# A nanobody against a Rotaria DUF4476 protein

The binder, a nanobody, covers a largely helical surface of a DUF4476 domain-containing protein from Rotaria, where hydrophobic side chains lie among polar and charged ones.

Target sequence: MNSMAFDSLVDSVNETGFSNDRVDIIKTTISAAGIVSPSQVAQLLDLIQFSDGKLEVAKWAFDYIHYYDRALYPSVVGKALPFSDAKAELNEHIRRY

Starting nanobody: QVQLVESGGGLVQPGGSLRLSCAASGFTFDIPFMGWYRQAPGKQRELVARFTSSGITYYADSVKGRFTISGDNAKNTVYLQMNSLKPEDTAVYYCNALEKPSDIDGPFTKYWGQGTQVTVSS

Numbering runs sequentially along each chain, without an antibody scheme. All structures and binding effects here are computed, not measured. Each variant is compared with the parent sequence, the best design so far, and replaces it only if predicted to bind better.

## 1. F33E and D105V

The binder's Phe33, in CDR1, rests against the target's Gln43, Asp46 and Leu47. Asp105, in CDR3, contacts Phe18 and Phe50 and hydrogen-bonds to Ser19. Can this variant out-bind the parent sequence?

No, its predicted binding falls far short, and no reliable complex emerges. Glutamate may be repelled by Asp46, though either change could be responsible.

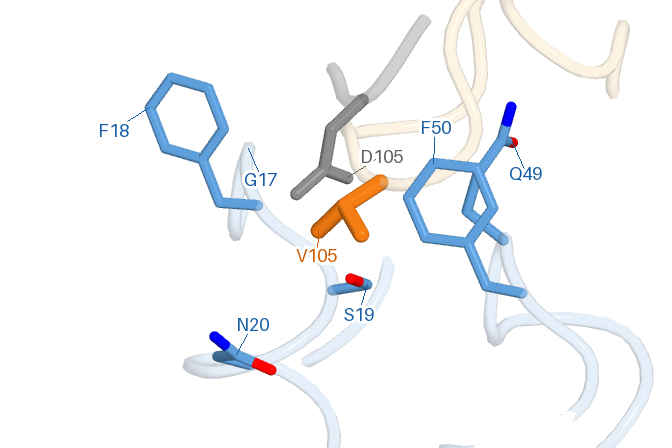
D105V near the target's Phe18, Ser19 and Phe50, overlaid on the earlier pose, with the old side chain gray, the new one orange and target residues blue. Only one of the repeated predictions is pictured each time, with dashes for its possible hydrogen bonds; only those that persist from model to model count as bonds in the text.

## 2. S54Y and P107S

Ser54, in CDR2, hydrogen-bonds to the target's Asp46, while Pro107, in CDR3, lies against its Gly17. Do these changes raise predicted binding?

They don't; they lower it sharply, leaving the binder's placement uncertain. Tyrosine may crowd the site, or losing proline may loosen CDR3.

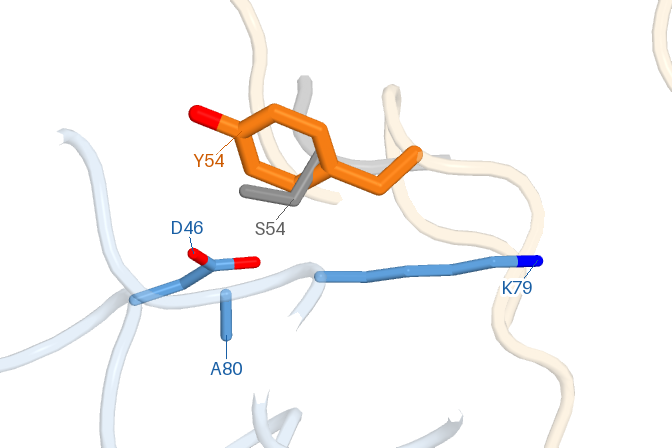
S54Y beside the target's Asp46, Lys79 and Ala80.

## 3. G106N

Gly106, in CDR3, only grazes the target's Gly17 and Phe18. Is asparagine expected to make the binder stick better?

No, predicted binding is much worse, with no dependable docking. The loop may need a backbone bend that glycine makes easily.

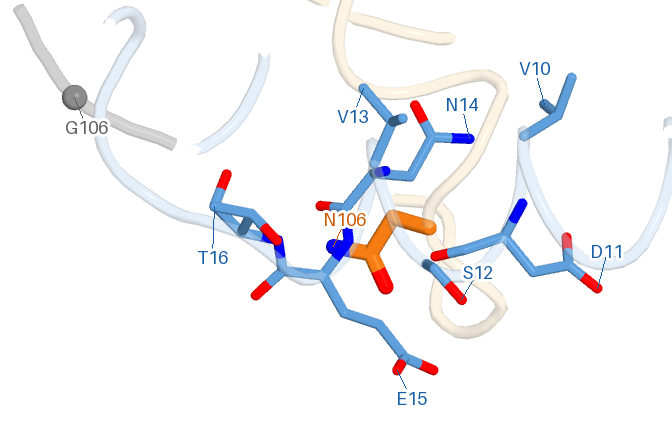
G106N overlaid on the earlier pose, with the target's Val10 through Thr16.

## 4. S54D and D105P

Ser54 hydrogen-bonds to the target's Asp46, and Asp105 to its Ser19. Can this pair outdo the parent sequence?

No, it falls far behind in the prediction and finds no settled position. Asp54 would bring like charges together, and proline could distort CDR3; their effects cannot be separated.

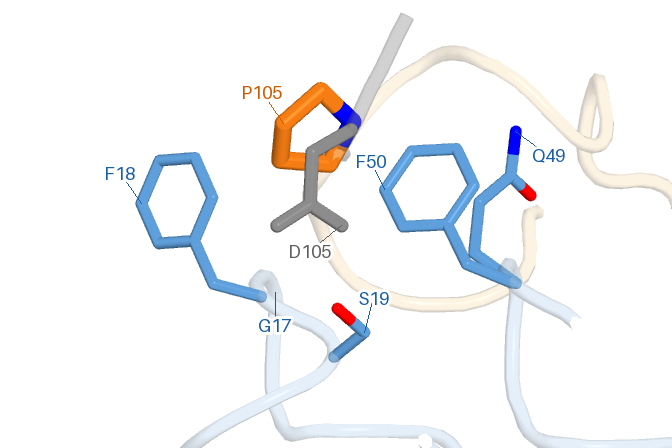
D105P overlaid on the earlier pose, near the target's Phe18, Ser19 and Phe50.

## 5. Y58R and F108L

Tyr58, in CDR2, leans on the target's Phe6 and Gln43, and Phe108, in CDR3, on its Arg22 and Leu47. Does replacing both raise computed binding?

It doesn't; binding drops steeply and the complex is unresolved. Losing the broad surface of either aromatic ring could explain this.

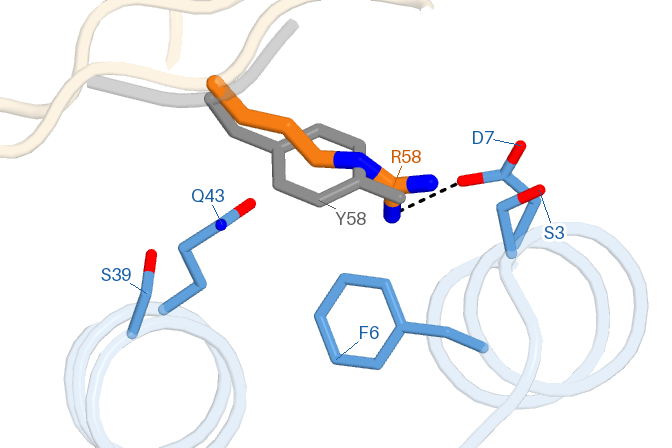
Y58R among the target's Phe6, Asp7 and Gln43.

## 6. F33Y

Phe33 sits against the target's Gln43, Asp46 and Leu47. Does adding a hydroxyl help the binder stick?

No, modelled binding is far weaker, with no trustworthy arrangement. The hydroxyl at the ring's tip may land where it has neither room nor a partner.

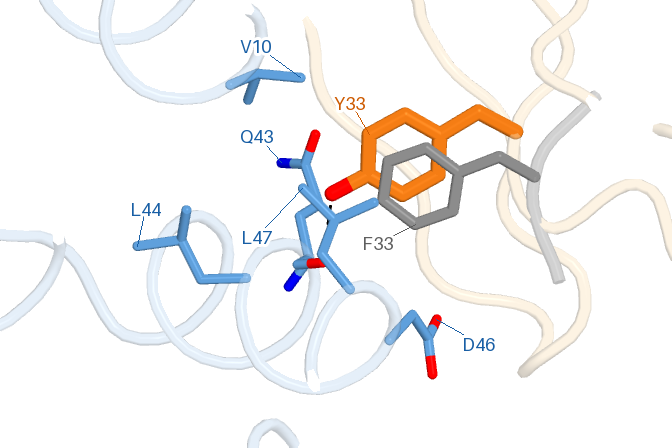
F33Y beside the target's Val10, Gln43, Asp46 and Leu47.

## 7. F33W

Tryptophan now replaces the same Phe33, the ring touching the target's Gln43, Asp46 and Leu47. Can this variant out-bind the parent sequence?

Yes, it is predicted to, and it becomes the new parent. Trp33 keeps those contacts, reaches Val10 and hydrogen-bonds to Asp46, while the binder's Thr52 and Ser54 give up their bonds to that aspartate. The indole probably suits this spot because it covers more hydrophobic surface and offers an NH to the acid alongside.

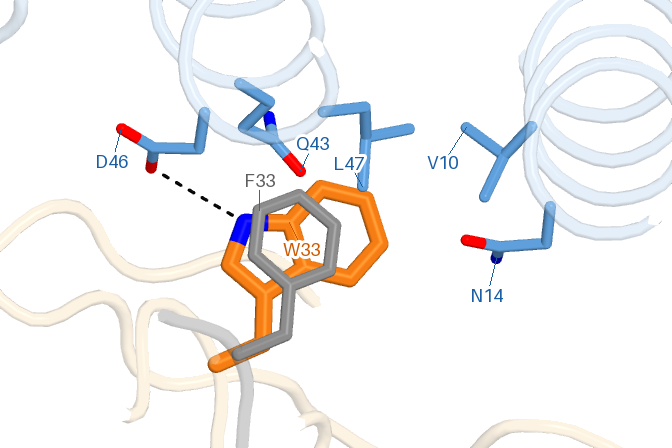
F33W with the target's Val10, Gln43, Asp46 and Leu47.

## 8. W33F and Y58N

Trp33 spans the target's Val10, Gln43, Asp46 and Leu47. Tyr58 contacts Phe6 and Gln43 and now hydrogen-bonds to Asp7. Do these changes raise predicted binding?

They don't; they cut it heavily, and no convincing complex forms. Phe33 supports an interface in the starting design, so losing Tyr58 probably adds to the cost of the reversal.

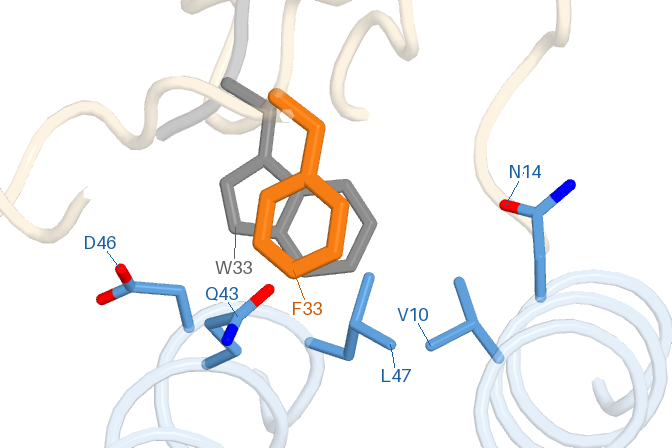
W33F with the target's Val10, Gln43, Asp46 and Leu47.

## 9. P101D

Pro101, in CDR3, rests against the target's Gln49. Does aspartate make the binder stick better?

No, predicted binding is worse. The backbone of Asp101 hydrogen-bonds to Gln49, but Trp33 loses its bond to Asp46 as Thr52 and Ser54 regain theirs. Proline's rigidity may help maintain the parent's fit.

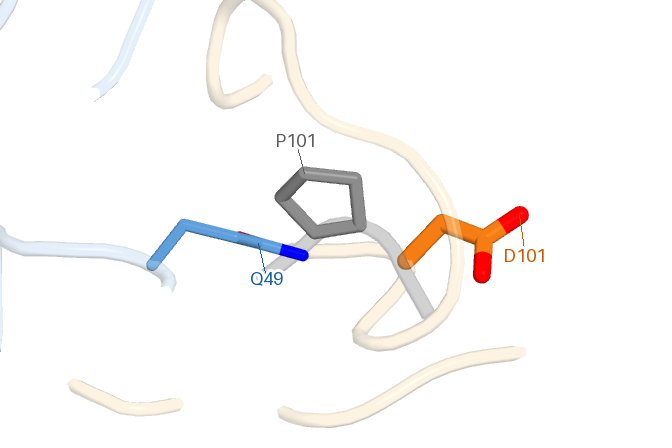
P101D next to the target's Gln49.

## 10. T52S

Thr52, in CDR2, makes only glancing contact with the target's Gln43 and Asp46. Can the serine variant beat the parent sequence?

No, it falls well short in the calculation. Ser52 hydrogen-bonds to Asp46, and the binder's Arg50 trades its bond to Gln43 for a salt bridge with Asp7. These contacts do not explain so large a loss; threonine's methyl group may brace CDR2.

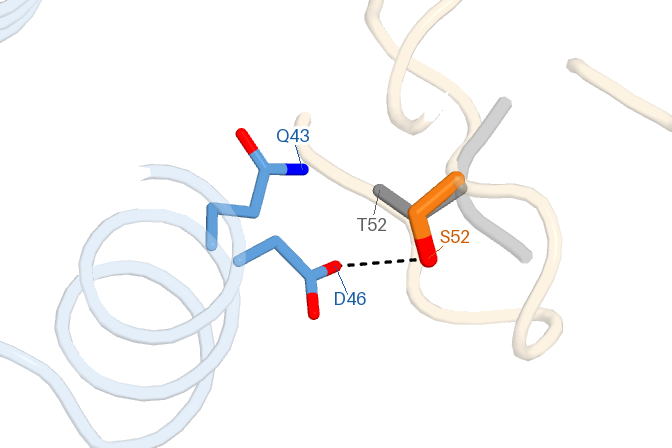
T52S near the target's Gln43 and Asp46.

## 11. Y58F

Tyr58 lies against the target's Phe6 and Gln43 and hydrogen-bonds to Asp7. Does removing its hydroxyl raise computed binding?

It doesn't; it lowers it greatly. Phe58 retains only the Gln43 contact, and the binder's Asp105 loses a bond to Gln49. The hydroxyl probably anchors the ring, so aromatic character alone seems insufficient.

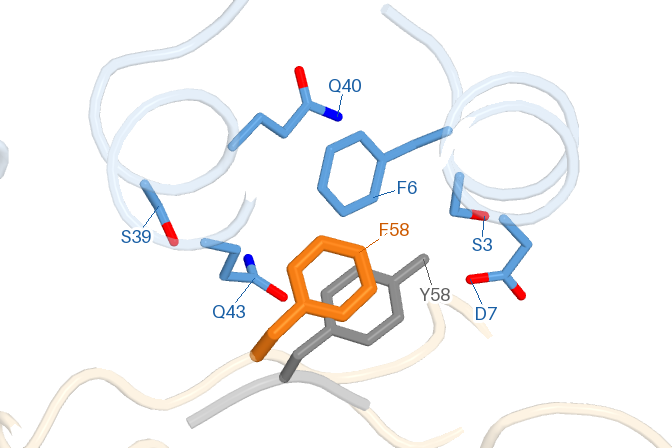
Y58F among the target's Phe6, Asp7 and Gln43.

## 12. I56V and D105G

Ile56, in CDR2, touches the target's Ala42 and Gln43. Asp105 contacts Phe18 and Phe50 and hydrogen-bonds to Ser19 and Gln49. Do smaller residues make the binder stick better?

Yes, predicted binding improves, and both changes enter the parent sequence. Val56 nestles against Ser39, Ala42 and Lys79, Gly105 only skims the target, and Tyr58 gains a hydrogen bond to Gln40. Valine may seat CDR2 better, or glycine may relax CDR3; neither is tested alone.

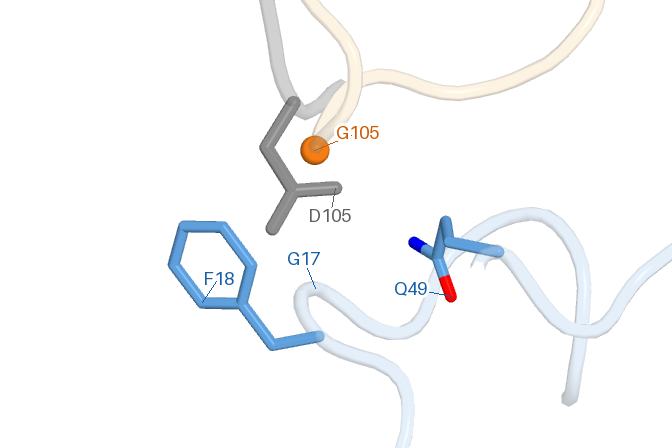
D105G near the target's Gly17, Phe18 and Gln49, with the old binder overlaid on the new pose.

## 13. V56D

Val56 fits against the target's Ser39, Ala42 and Lys79. Can an aspartate variant out-bind the parent sequence?

No, it is predicted to be far weaker and has no reliable placement. Despite the nearby lysine, burying a charge against Ala42 probably costs too much.

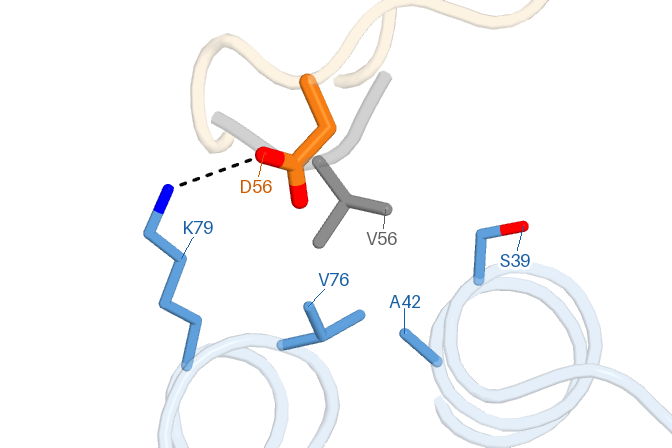
V56D among the target's Ser39, Ala42, Val76 and Lys79.

## 14. L98W and I104P

In CDR3, Leu98 has no persistent contact with the target, while Ile104 touches its Gln49 and Phe50. Does this pair raise predicted binding?

It does, and both changes are carried forward. Trp98 reaches Val10 and Asn14, while Pro104 makes no lasting contact. The backbone of Gly105 now hydrogen-bonds to Gln49, and Tyr58 to Ser3. Tryptophan may fill a gap and proline may steady the loop, but the credit cannot be divided.

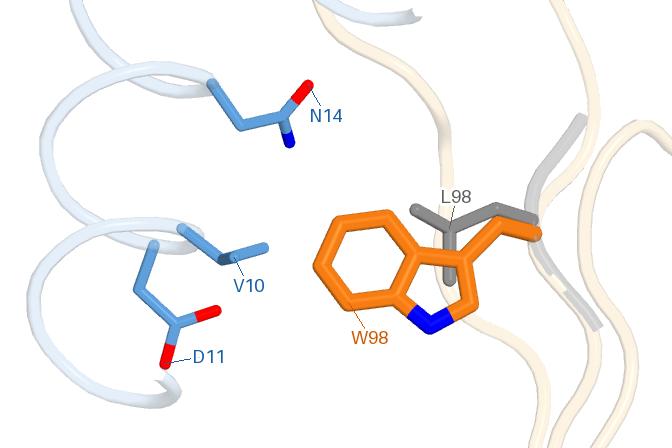
L98W beside the target's Val10, Asp11 and Asn14.

## 15. G55T

Gly55, in CDR2, just brushes the target's Lys79. Does threonine help the binder stick?

No, computed binding is much worse. Thr55 brushes Lys79 just as lightly, so the contacts offer no explanation. A branched side chain may strain this turn.

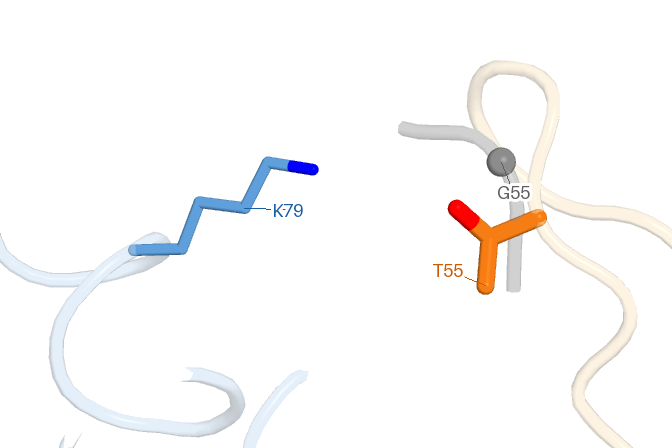
G55T near the target's Lys79, with the old binder overlaid on the new pose.

## 16. V56P and Y58S

Val56 meets the target's Ser39, Ala42 and Lys79. Tyr58 contacts Phe6 and Gln43 and hydrogen-bonds to Ser3 and Gln40. Can this variant outdo the parent sequence?

No, it trails badly in the prediction, without a credible complex. Serine lacks tyrosine's reach and proline may kink CDR2, so either could be to blame.

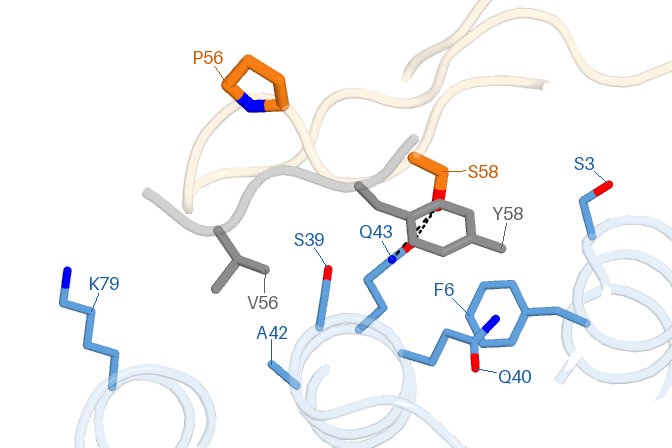
V56P and Y58S with the target's Phe6, Gln40, Ala42 and Lys79.

## 17. S54P and G105Q

Ser54 now touches the target's Lys79, and the backbone of Gly105 hydrogen-bonds to its Gln49. Do these changes raise modelled binding?

They don't; it plunges, and the docking becomes uncertain. Both restrict backbone freedom, so either loop could lose its shape.

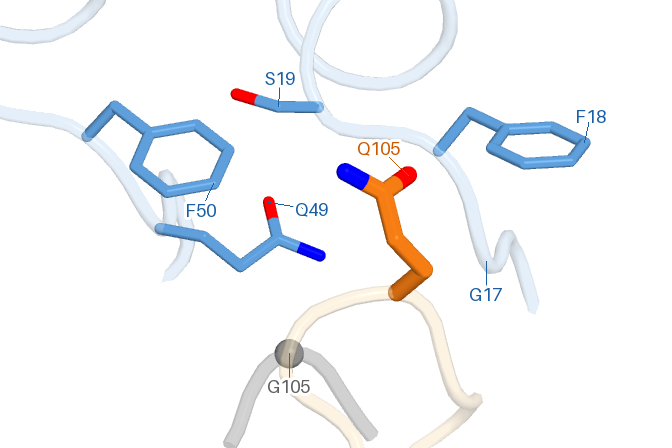
G105Q near the target's Phe18, Gln49 and Phe50.

## 18. W33T and T57S

Trp33 covers the target's Val10, Gln43 and Leu47 and hydrogen-bonds to Asp46. Thr57, in CDR2, hardly reaches Ser39. Does this pair make the binder stick better?

No, predicted binding is far worse. Thr33 merely grazes Leu47, and Trp98 loses Val10, although the backbone of Ser57 bonds to Ser39. Removing the indole is the likelier cause, but it is not isolated.

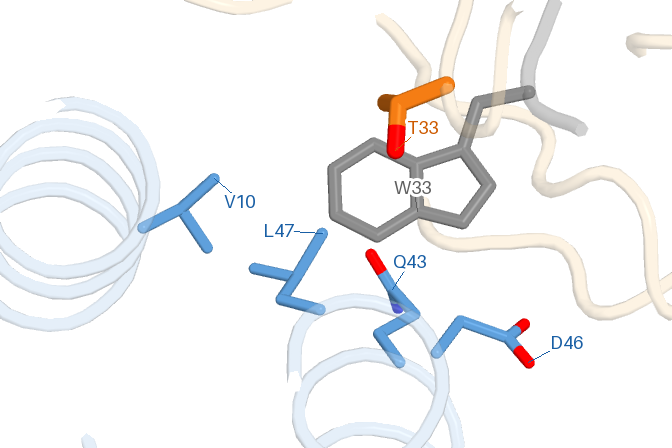
W33T with the target's Val10, Gln43, Asp46 and Leu47.

## 19. W33Y and F108W

Trp33 lies across the target's Val10, Gln43, Asp46 and Leu47. Phe108 touches Leu47 and hydrogen-bonds through its backbone to Asn14. Can this variant out-bind the parent sequence?

No, predicted binding falls far short, with no dependable complex. Tyr33 also fares badly on its own in the starting design, so the effect of Trp108 remains unclear.

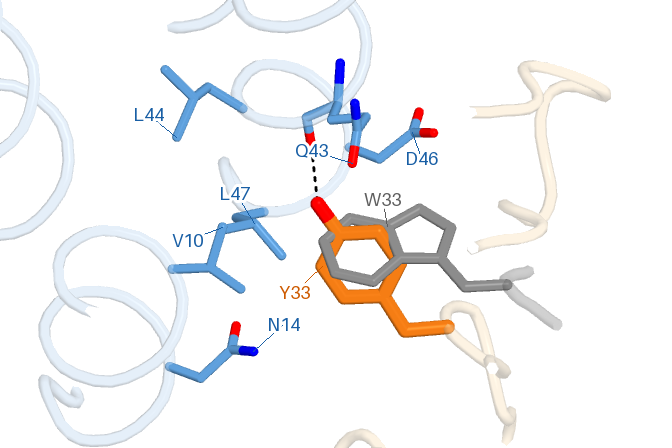
W33Y with the target's Val10, Gln43, Asp46 and Leu47.

## Which design comes out best?

Variant 14, carrying F33W, I56V, L98W, I104P and D105G, is predicted to bind far better than the starting nanobody, and its interface is modelled with confidence.

Final sequence: QVQLVESGGGLVQPGGSLRLSCAASGFTFDIPWMGWYRQAPGKQRELVARFTSSGVTYYADSVKGRFTISGDNAKNTVYLQMNSLKPEDTAVYYCNAWEKPSDPGGPFTKYWGQGTQVTVSS

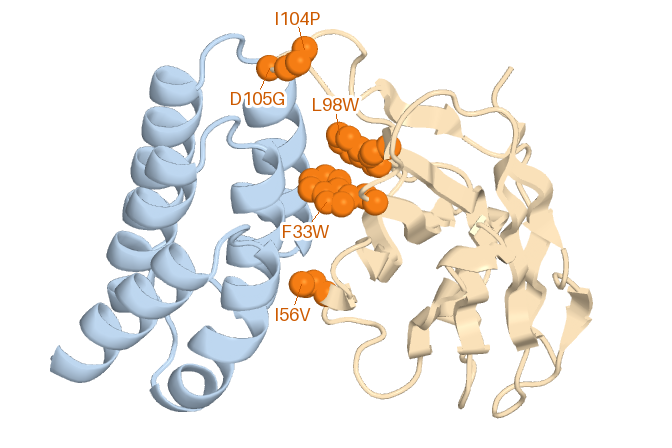
The whole final complex, with the target pale blue, the binder pale orange and side chains that differ from the start as orange spheres.

## What does this target want from a binder?

The predictions favor aromatic side chains that also hydrogen-bond. Binder position 33 does best with tryptophan, covering the target's Val10, Gln43 and Leu47 while bonding to Asp46. Position 58 favors tyrosine, with its ring against Phe6 and its hydroxyl among polar neighbors. Position 56 suits a compact hydrophobic residue beside Ala42.

In CDR3, the favored design places Trp98 against the target's Val10 and Asn14, Phe108 against Leu47, and the Gly105 backbone by Gln49, though none is tested alone. Polar links complete the interface: the binder's Tyr37 to Asp7, Arg50 to Gln43, and Lys110 to Asp11.

The predictions argue against tyrosine at 33, phenylalanine at 58 and a negative charge at 56. They also favor keeping Thr52, Gly55, Pro101 and Gly106, which touch the target little but may shape the loops. A new hydrogen bond is no guarantee of better predicted binding when the surrounding fit shifts.